# Editing a helical minibinder against FwdD

The starting design was a 94-residue helical minibinder set against protein FwdD from Methanocaldococcus jannaschii. All structures and binding effects described here came from computational prediction, and none was measured at the bench.

Target sequence: MKFFLNTGRTIWQGEAMEAGKNLDLYVKAAGVVYINEEDMEKLGVKEGDKVKVKSEYGEVVVYVKKATERMPEGMIYIPMGPWANCVVKPDTHSTGMPTFKGYPGFYVEVEKTDEEFLDMRSLMRKKYIEAVE

Starting binder: HHMSPEEREREFRRLKRIFLDFFNFFIDFLNMDQGLSDEHPDVRYTRALKERLKTANREEMKGIIRKMMALSETYMSDMVPLFLEYKRKLLKRL

Modelled complex:
């Protein structure tokens, strides 16, 4: 199922600040994707399920979180971090993270999965160490 | 061991791209897992090394690899075996 992926902090910065006291958990839990409730139903997922996100640059398994009411249909958000980096265009990191003016989102494929979520150590091995050879 | 000069140059560019992406990973880790601001000395140092890497030749890149891996070991001591393996593989291929 195709979605418009947004990553970075600028577009949802106000939403994250509005969420208040759980912002530390939000920032620390960057291995997640925010999906509105209606799109979660279309995907057949609930909060805490896993999805695979695929782009032409790669794929990543992330946990589903329910987005606030401000998330548009057909849009998903993955916080800036190591998991988002698996699916974004590589050259976006040489110029810093996208701002409202600097980085447009792009379309990705999303599907429910039972594949293992890779923690930081496993992601490091698979993405960096194995890629050298 | 029969790599042509063109193949060696492509491999160098490939390895540099992989290692540049590691910098992005580590900066994200410092910001998000360690809660360090972009003004923190180690975040600034990591970004400075990343900028130097963009124009580094092979010998300069070897030095940058050693410096970056040493800093990574400081912050992720339980990952030291993985960082030593990564360093070894990068230096062997350069």
């Amino acid at each position: 199922m195709k979605f418009f992926l947004n990553t970075g902090r600028t577009i949802w910065q106000g939403e994250a600040m509005e969420a208040g006291k759980n912002l530390d958990l939000y920032v620390k839990a960057a291995g997640v994707v925010y999906i509105n409730e209606e799109d979660m139903e279309k995907l057949g997922v609930k909060e805490g399920d896993k999805v695979k996100v695929k782009s032409e640059y790669g794929e990543v398994v992330v946990y589903v979180k329910k987005a606030t009411e401000r998330m548009p249909e057909g849009m998903i958000y993955i916080p800036m971090g190591p998991w988002a980096n698996c699916v974004v265009k590589p050259d976006t990191h040489s110029t810093g993270m996208p701002t409202f003016k600097g980085y447009p989102g792009f379309y990705v494929e999303v599907e429910k999965t039972d594949e293992e979520f890779l923690d930081m150590r496993s992601l490091m091995r698979k993405k960096y160490i194995e890629a050298v050879e | 061991h029969h790599m042509s000069p063109e193949e060696r140059e492509r491999e160098f560019r490939r390895l540099k791209r992989i290692f540049l992406d590691f910098f992005n990973f580590f900066i994200d880790f410092l910001n998000m897992d360690q809660g360090l601001s972009d003004e923190h000395p180690d975040v600034r140092y990591t970004r400075a090394l990343k900028e130097r890497l963009k124009t580094a030749n092979r010998e300069e890149m070897k030095g940058i690899i050693r410096k970056m891996m040493a800093l990574s070991e400081t912050y992720m001591s339980d990952m030291v075996p993985l960082f030593l393996e990564y360093k070894r593989k990068l230096l062997k291929r350069l």

The binder met the target mainly through helices 1 and 4. Its I18, F22, F25, M79, L82, F83 and Y86 lay along the target's C-terminal helix, around M124, Y128, I129 and V132. Binder D21, D78 and E85 formed salt bridges with target K127, R121 and R125, respectively, while helix 1 also reached the target loops at P82 and H93.

## Round 1: L20M

Binder L20, in helix 1, had no consistent target contact. With methionine there, predicted binding was essentially unchanged, so the starting sequence remained the working design. M20 found no steady partner either.

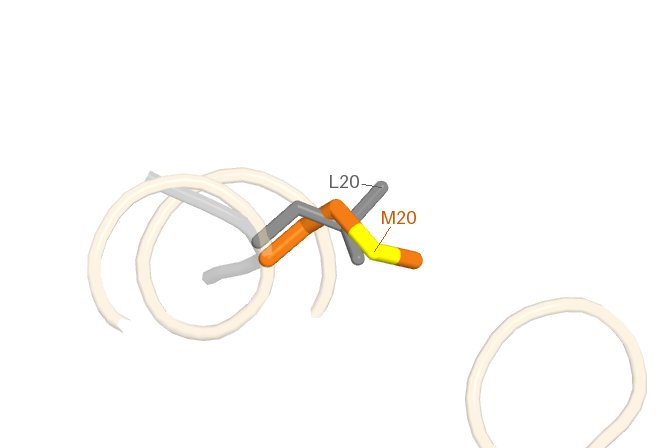
L20M has no target residue near enough to draw; close-ups show old side chains in gray, new ones in orange and target residues in blue. The close-ups each come from a single predicted structure, whose polar contacts are dashed; only those that persist from model to model count as bonds in the text.

## Round 2: M32V, L82Y, R93Y

Binder M32 touched target V27, L82 touched I129, and R93 grazed V132 and E133. The variant scored level with the working design and was set aside. In a shifted pose, V32 met target Y26, Y82 covered R125 and I129, and Y93 hydrogen-bonded to the E133 backbone. Lost contacts at target A131 may have offset these gains.

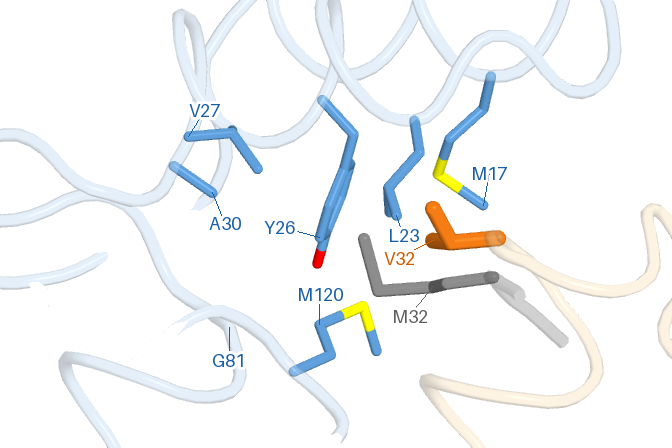
M32V is shown with target L23, Y26 and V27.

## Round 3: E51H

E51, in binder helix 2, had no regular partner on the target. The predicted effect was neutral, and the edit was dropped. Histidine also stayed out of contact, which probably explains the indifference.

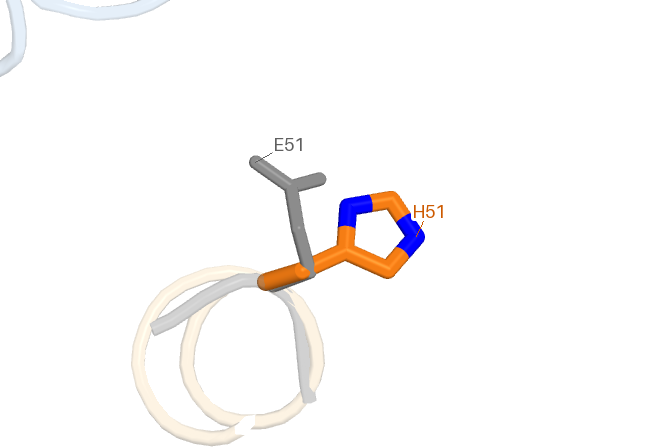
E51H is shown with the old binder overlaid on the new pose and no target residue in range.

## Round 4: D78Y, M79Y, Y86L

Binder D78 paired with target R121, M79 touched R121 and M124, and Y86 spanned M124, Y128, I129 and V132. Predicted binding hardly moved, and nothing was kept. Y78 exchanged the salt bridge for a backbone hydrogen bond, Y79 reached target L23 and M120, and L86 held only Y128 and I129. Gains and losses may have cancelled.

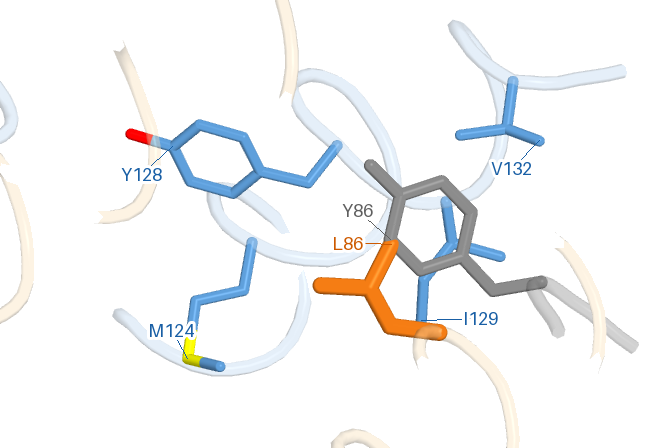
Y86L is shown with target M124, Y128, I129 and V132.

## Round 5: L20M, D21S, F26Y

Binder L20 and F26 lacked steady target contacts, while D21 paired with target K127 and lay against Y128. This combination was predicted to bind more tightly and became the working design.

The pose shifted. M20 now rested on target P90 and D91, and S21 touched P90 and hydrogen-bonded to Y128, while binder Y26 stayed out of contact. Binder D38 also gained a salt bridge to target R9. Since L20M alone had done little, the smaller serine may have let helix 1 settle against the loop, though its contribution was not isolated.

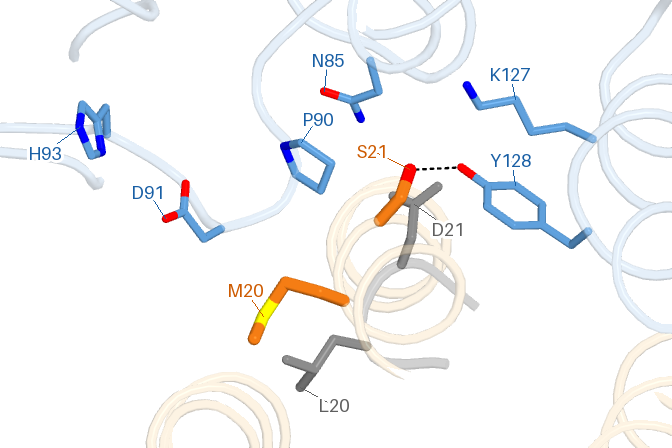
D21S and L20M are shown with target P90, D91, K127 and Y128.

## Round 6: A48S

Binder A48, in helix 2, made no lasting target contact. Serine scored about the same and was not retained. It only brushed target T95, probably too lightly to matter.

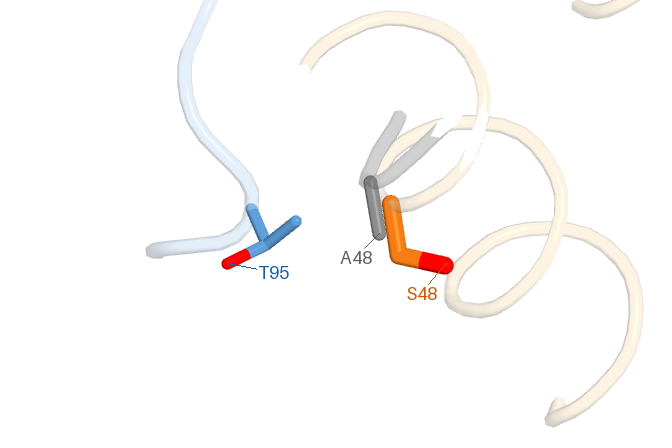
A48S is shown beside target T95.

## Round 7: F83M

The ring of binder F83, in helix 4, rested on target M124. The methionine variant was predicted to bind more weakly, so F83 stayed. M83 scarcely reached M124, suggesting that a broad, rigid ring covers this hydrophobic spot better than a flexible chain does.

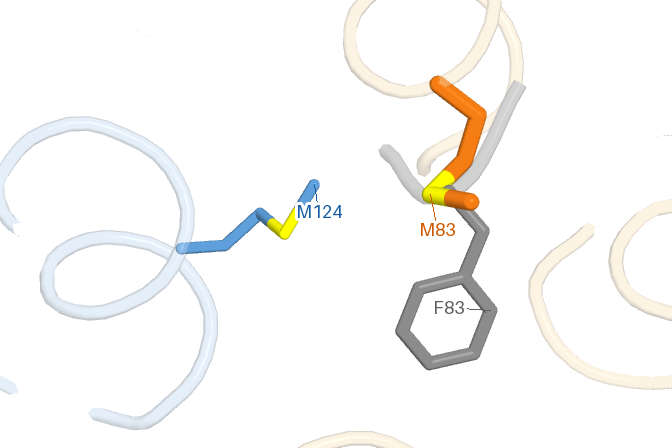
F83M is shown beside target M124.

## Round 8: K50Y

Binder K50 skimmed target P90, D91 and T92. Tyrosine made no appreciable difference to predicted binding and was left out. Y50 hydrogen-bonded to target S94, but binder S21 lost a hydrogen bond to target Y128, possibly an even trade.

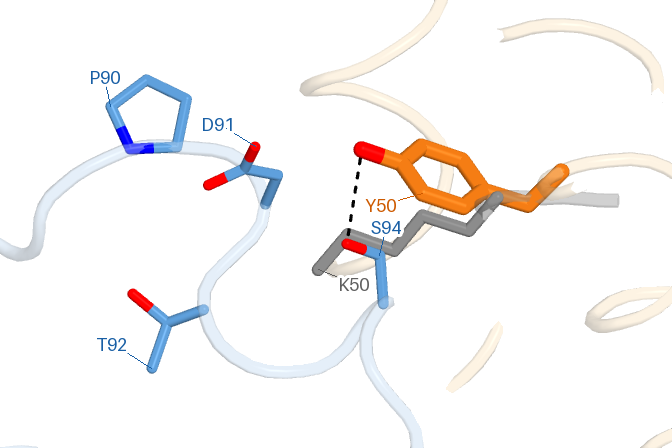
K50Y is shown with target P90, D91, T92 and S94.

## Round 9: F23L, E73K, Y86F

Of these binder residues, only Y86 steadily touched the target, at M124, Y128, I129 and V132. The variant scored slightly above the working design and replaced it. F86 kept the same partners, so the hydroxyl appeared dispensable on this largely nonpolar patch. Binder L23 and K73 stayed out of contact, while F25 gained target L123. No single edit can take the credit.

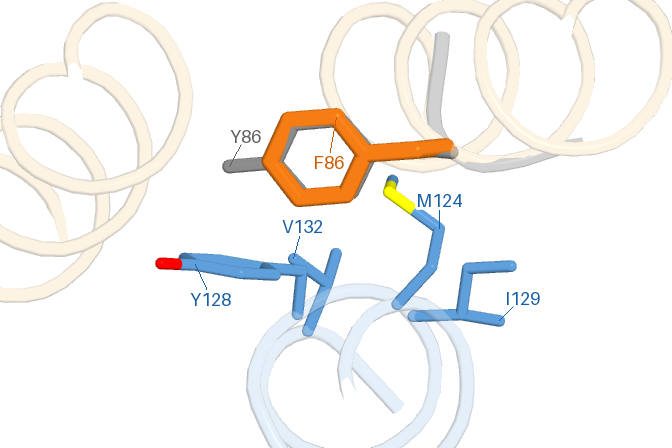
Y86F is shown among target M124, Y128, I129 and V132.

## Round 10: N24Y

Binder N24 hydrogen-bonded to the backbone of target P90 and touched H93. The predicted effect was negative, and asparagine stayed. Y24 bonded to target D91 instead, while binder M20 lost P90 and S21 lost its hydrogen bonds to Y128. The bulky ring probably disturbed its neighbours' fit.

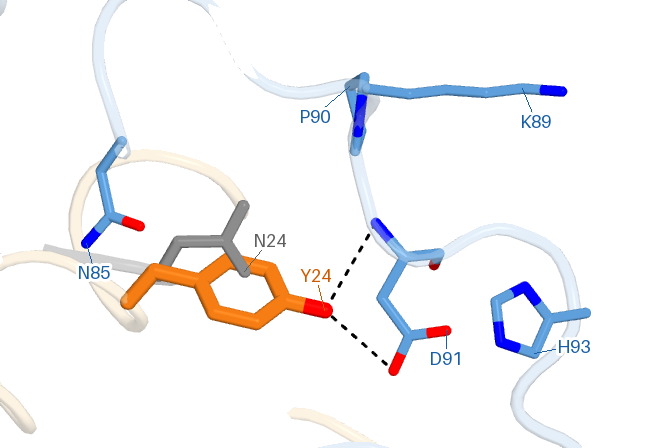
N24Y is shown with target P90, D91 and H93.

## Round 11: K87L

K87, in binder helix 4, had no stable target partner. The leucine variant was a slightly better predicted binder and was carried forward. L87 made no steady contact either, and the salt bridge from binder D78 to target R121 disappeared, so the contacts do not explain the gain.

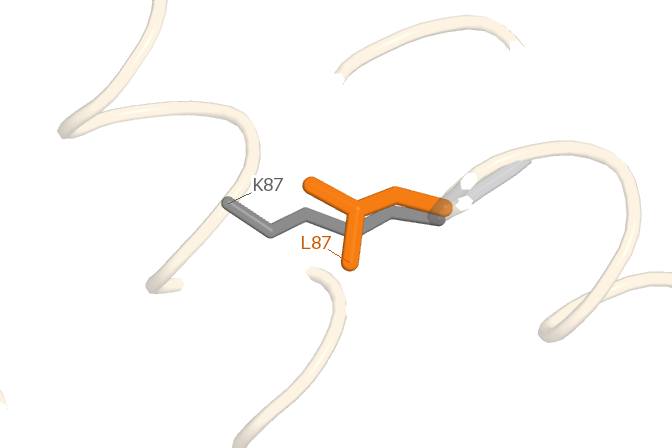
K87L is shown with no target residue close enough to draw.

## Round 12: F25M, G35E, F86V

Binder F25 nestled among target P82, M120, L123, M124 and Y128. G35 grazed target K21, and F86 covered M124, Y128, I129 and V132. The variant was predicted to bind far worse and was discarded.

M25 lost target L123, V86 lost M124 and V132, and E35 touched G20. Binder M79 and L82 also came off target M124. Removing both rings likely loosened the hydrophobic centre of the interface, although replacing the loop glycine could have contributed.

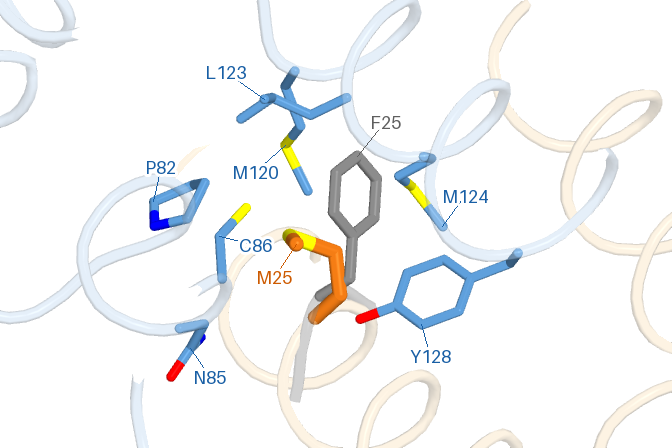
F25M is shown with target P82, M120, L123, M124 and Y128.

## Round 13: K89L

Binder K89 formed a salt bridge with target E133. Predicted binding held steady with leucine, and the working design stood. L89 leaned on target V132, so a nonpolar contact apparently made up for the lost charge pair.

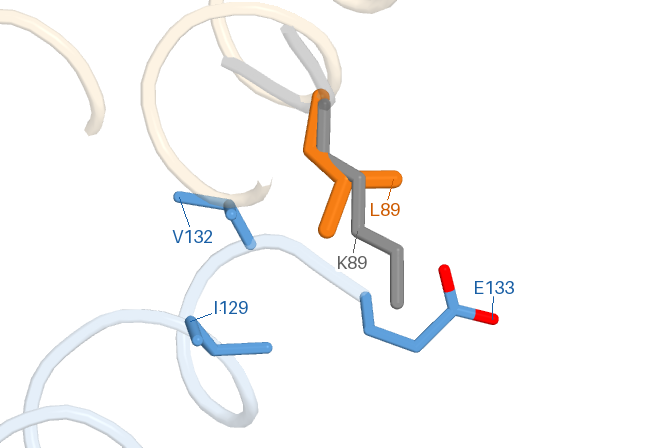
K89L is shown with target I129, V132 and E133.

## Round 14: I18F, K50L, F83E

Binder I18 touched target A131 and V132, K50 hydrogen-bonded to the P90 and H93 backbones, and F83 covered M124. The result was a poorer predicted binder and was dropped. F18 kept only target A131, L50 merely brushed S94, and E83 hardly reached M124. A carboxylate suits that nonpolar spot poorly, consistent with round 7, but all three edits may share the blame.

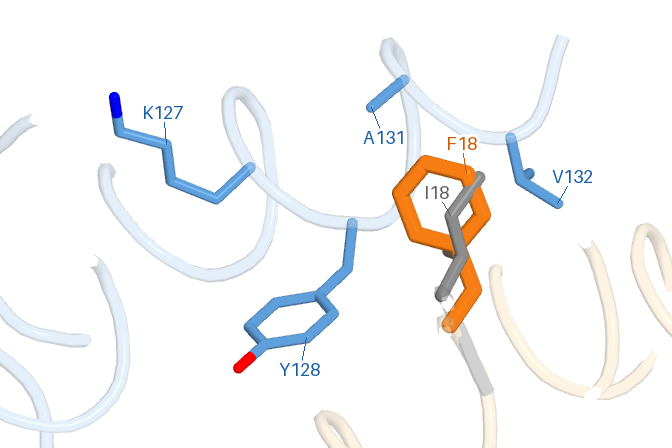
I18F is shown with target K127, Y128, A131 and V132.

## Round 15: K50R, E51L, R93N

Binder K50 bonded to the target backbone at P90 and H93, R93 did so at V132 and E133, and E51 had no steady partner. The net predicted effect was negligible, and none was adopted. R50 bonded to the backbone of target M97, L51 touched M97, and N93 touched V132. A new salt bridge from binder R17 to target D91 may have helped compensate for the lost bonds.

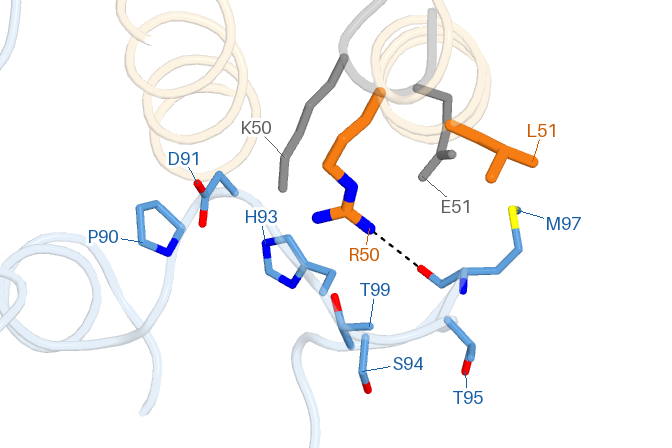
K50R and E51L are shown with target P90, H93 and M97.

## Round 16: M20H, K50M, L87M

Binder M20 lay on target P90 and D91, K50 bonded to the same loop, and L87 was out of contact. This set scored below the working design and was rejected. H20 kept only target D91, and neither methionine found a steady partner. A looser hold around target P90 is the likely cause, as binder S21 and N24 also lost contact with it.

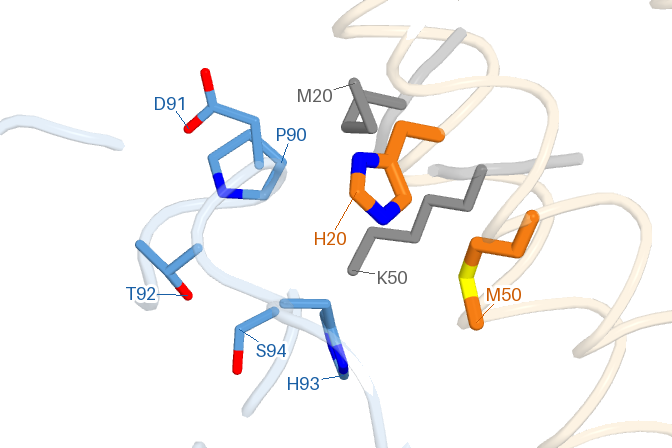
M20H and K50M are shown with the target loop from P90 to S94.

## Round 17: M20L, S21D, D33E

Binder M20 touched target P90 and D91, S21 touched P90 and hydrogen-bonded to Y128, and D33 grazed target L23. The variant was predicted to bind far more weakly and was not kept.

The pose shifted, leaving L20 just brushing target H93, D21 with only a backbone hydrogen bond to Y128, and E33 without a partner. Two of these edits reversed changes from round 5, which supports a role for binder M20 and S21 in seating helix 1, though an effect of D33E cannot be excluded.

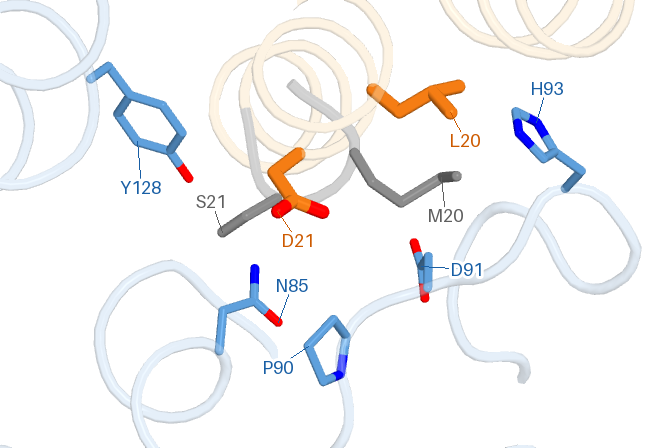
S21D and M20L are shown with target P90, D91, H93 and Y128.

## Round 18: R14H, M79E, R93K

Binder R14 bonded to the target backbone at A131, and R93 at V132 and E133, while M79 touched target M120, R121 and M124. The variant scored on a par with the working design, which stayed. H14 lost contact, E79 kept only target R121, and K93 rested on V132. These presumably peripheral contacts seemed to contribute little.

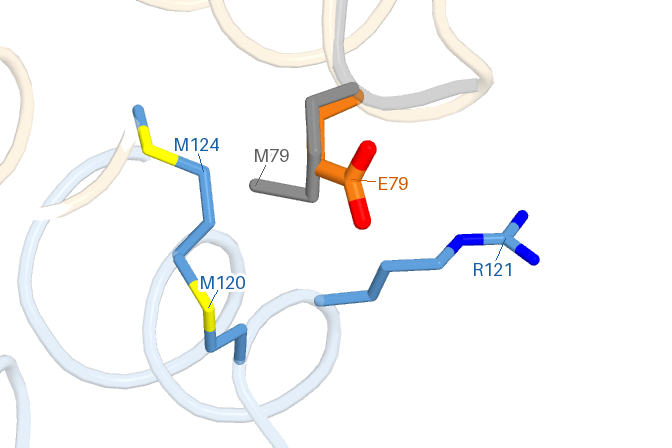
M79E is shown with target M120, R121 and M124.

## Round 19: M79E, L82M, E85K

Binder M79 touched target M120, R121 and M124, L82 touched R121, M124, R125 and I129, and E85 lay on I129 near the like-charged E133. Predicted binding was about equal, so the edits were not taken up. E79 formed a salt bridge with target R121 and M82 kept leucine's partners. K85 sat near target R125, perhaps swapping one repulsion for another.

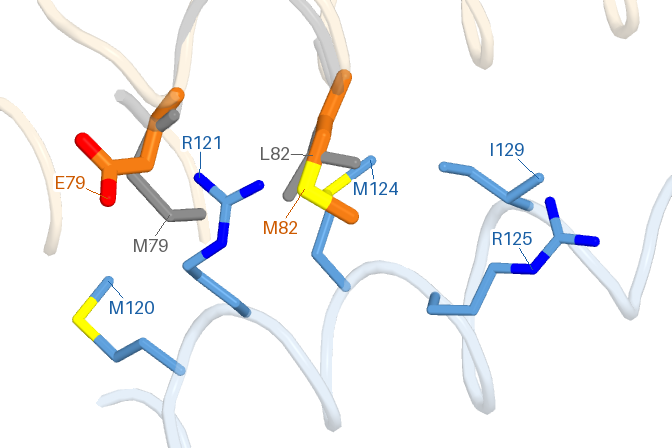
L82M and M79E are shown with target M120, R121, M124, R125 and I129.

## The resulting design

The best design was the one from round 11, carrying L20M, D21S, F23L, F26Y, E73K, Y86F and K87L. It was predicted to bind far better than the start, with a confidently modelled interface.

Final binder: HHMSPEEREREFRRLKRIFMSFLNFYIDFLNMDQGLSDEHPDVRYTRALKERLKTANREEMKGIIRKMMALSKTYMSDMVPLFLEFLRKLLKRL

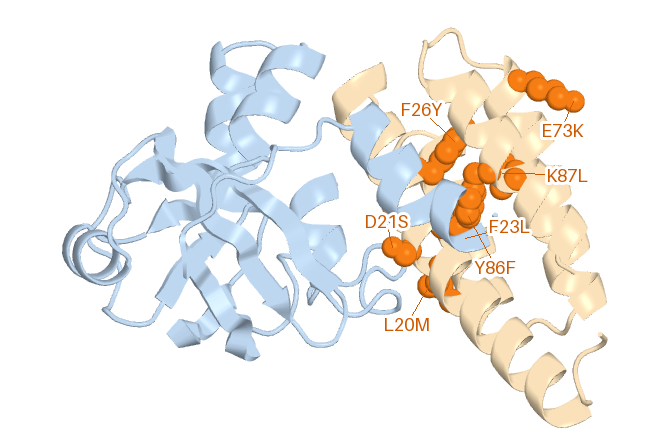
The final complex is shown with the target in pale blue, the binder in pale orange and the changed side chains as orange spheres.

## What FwdD wants from a binder

The predictions favored broad hydrophobic cover of the target's C-terminal helix, especially M124 and Y128. Binder F22, F25, F83 and F86 supplied it, flanked by I18 and L82. The evidence for a ring was cleanest at position 83. Replacing F25 and F86 was part of a large predicted loss, although leucine at 86 was tolerated in another combination.

At the target loop around P90, the predictions favored methionine at binder position 20 together with a small polar serine at 21, and asparagine over tyrosine at 24. Binder K50 added hydrogen bonds to the loop's backbone. Tyrosine and arginine, which can also donate such bonds, were tolerated there, whereas nonpolar replacements appeared only in combinations that scored lower.

The salt bridges from binder positions 78 and 89 looked dispensable, and positions 14, 79 and 93 accepted varied side chains. The changes to avoid, going by these models, were thinning the aromatic centre, putting a charge at binder position 83, adding a bulky ring at 24, and returning to leucine and aspartate at 20 and 21.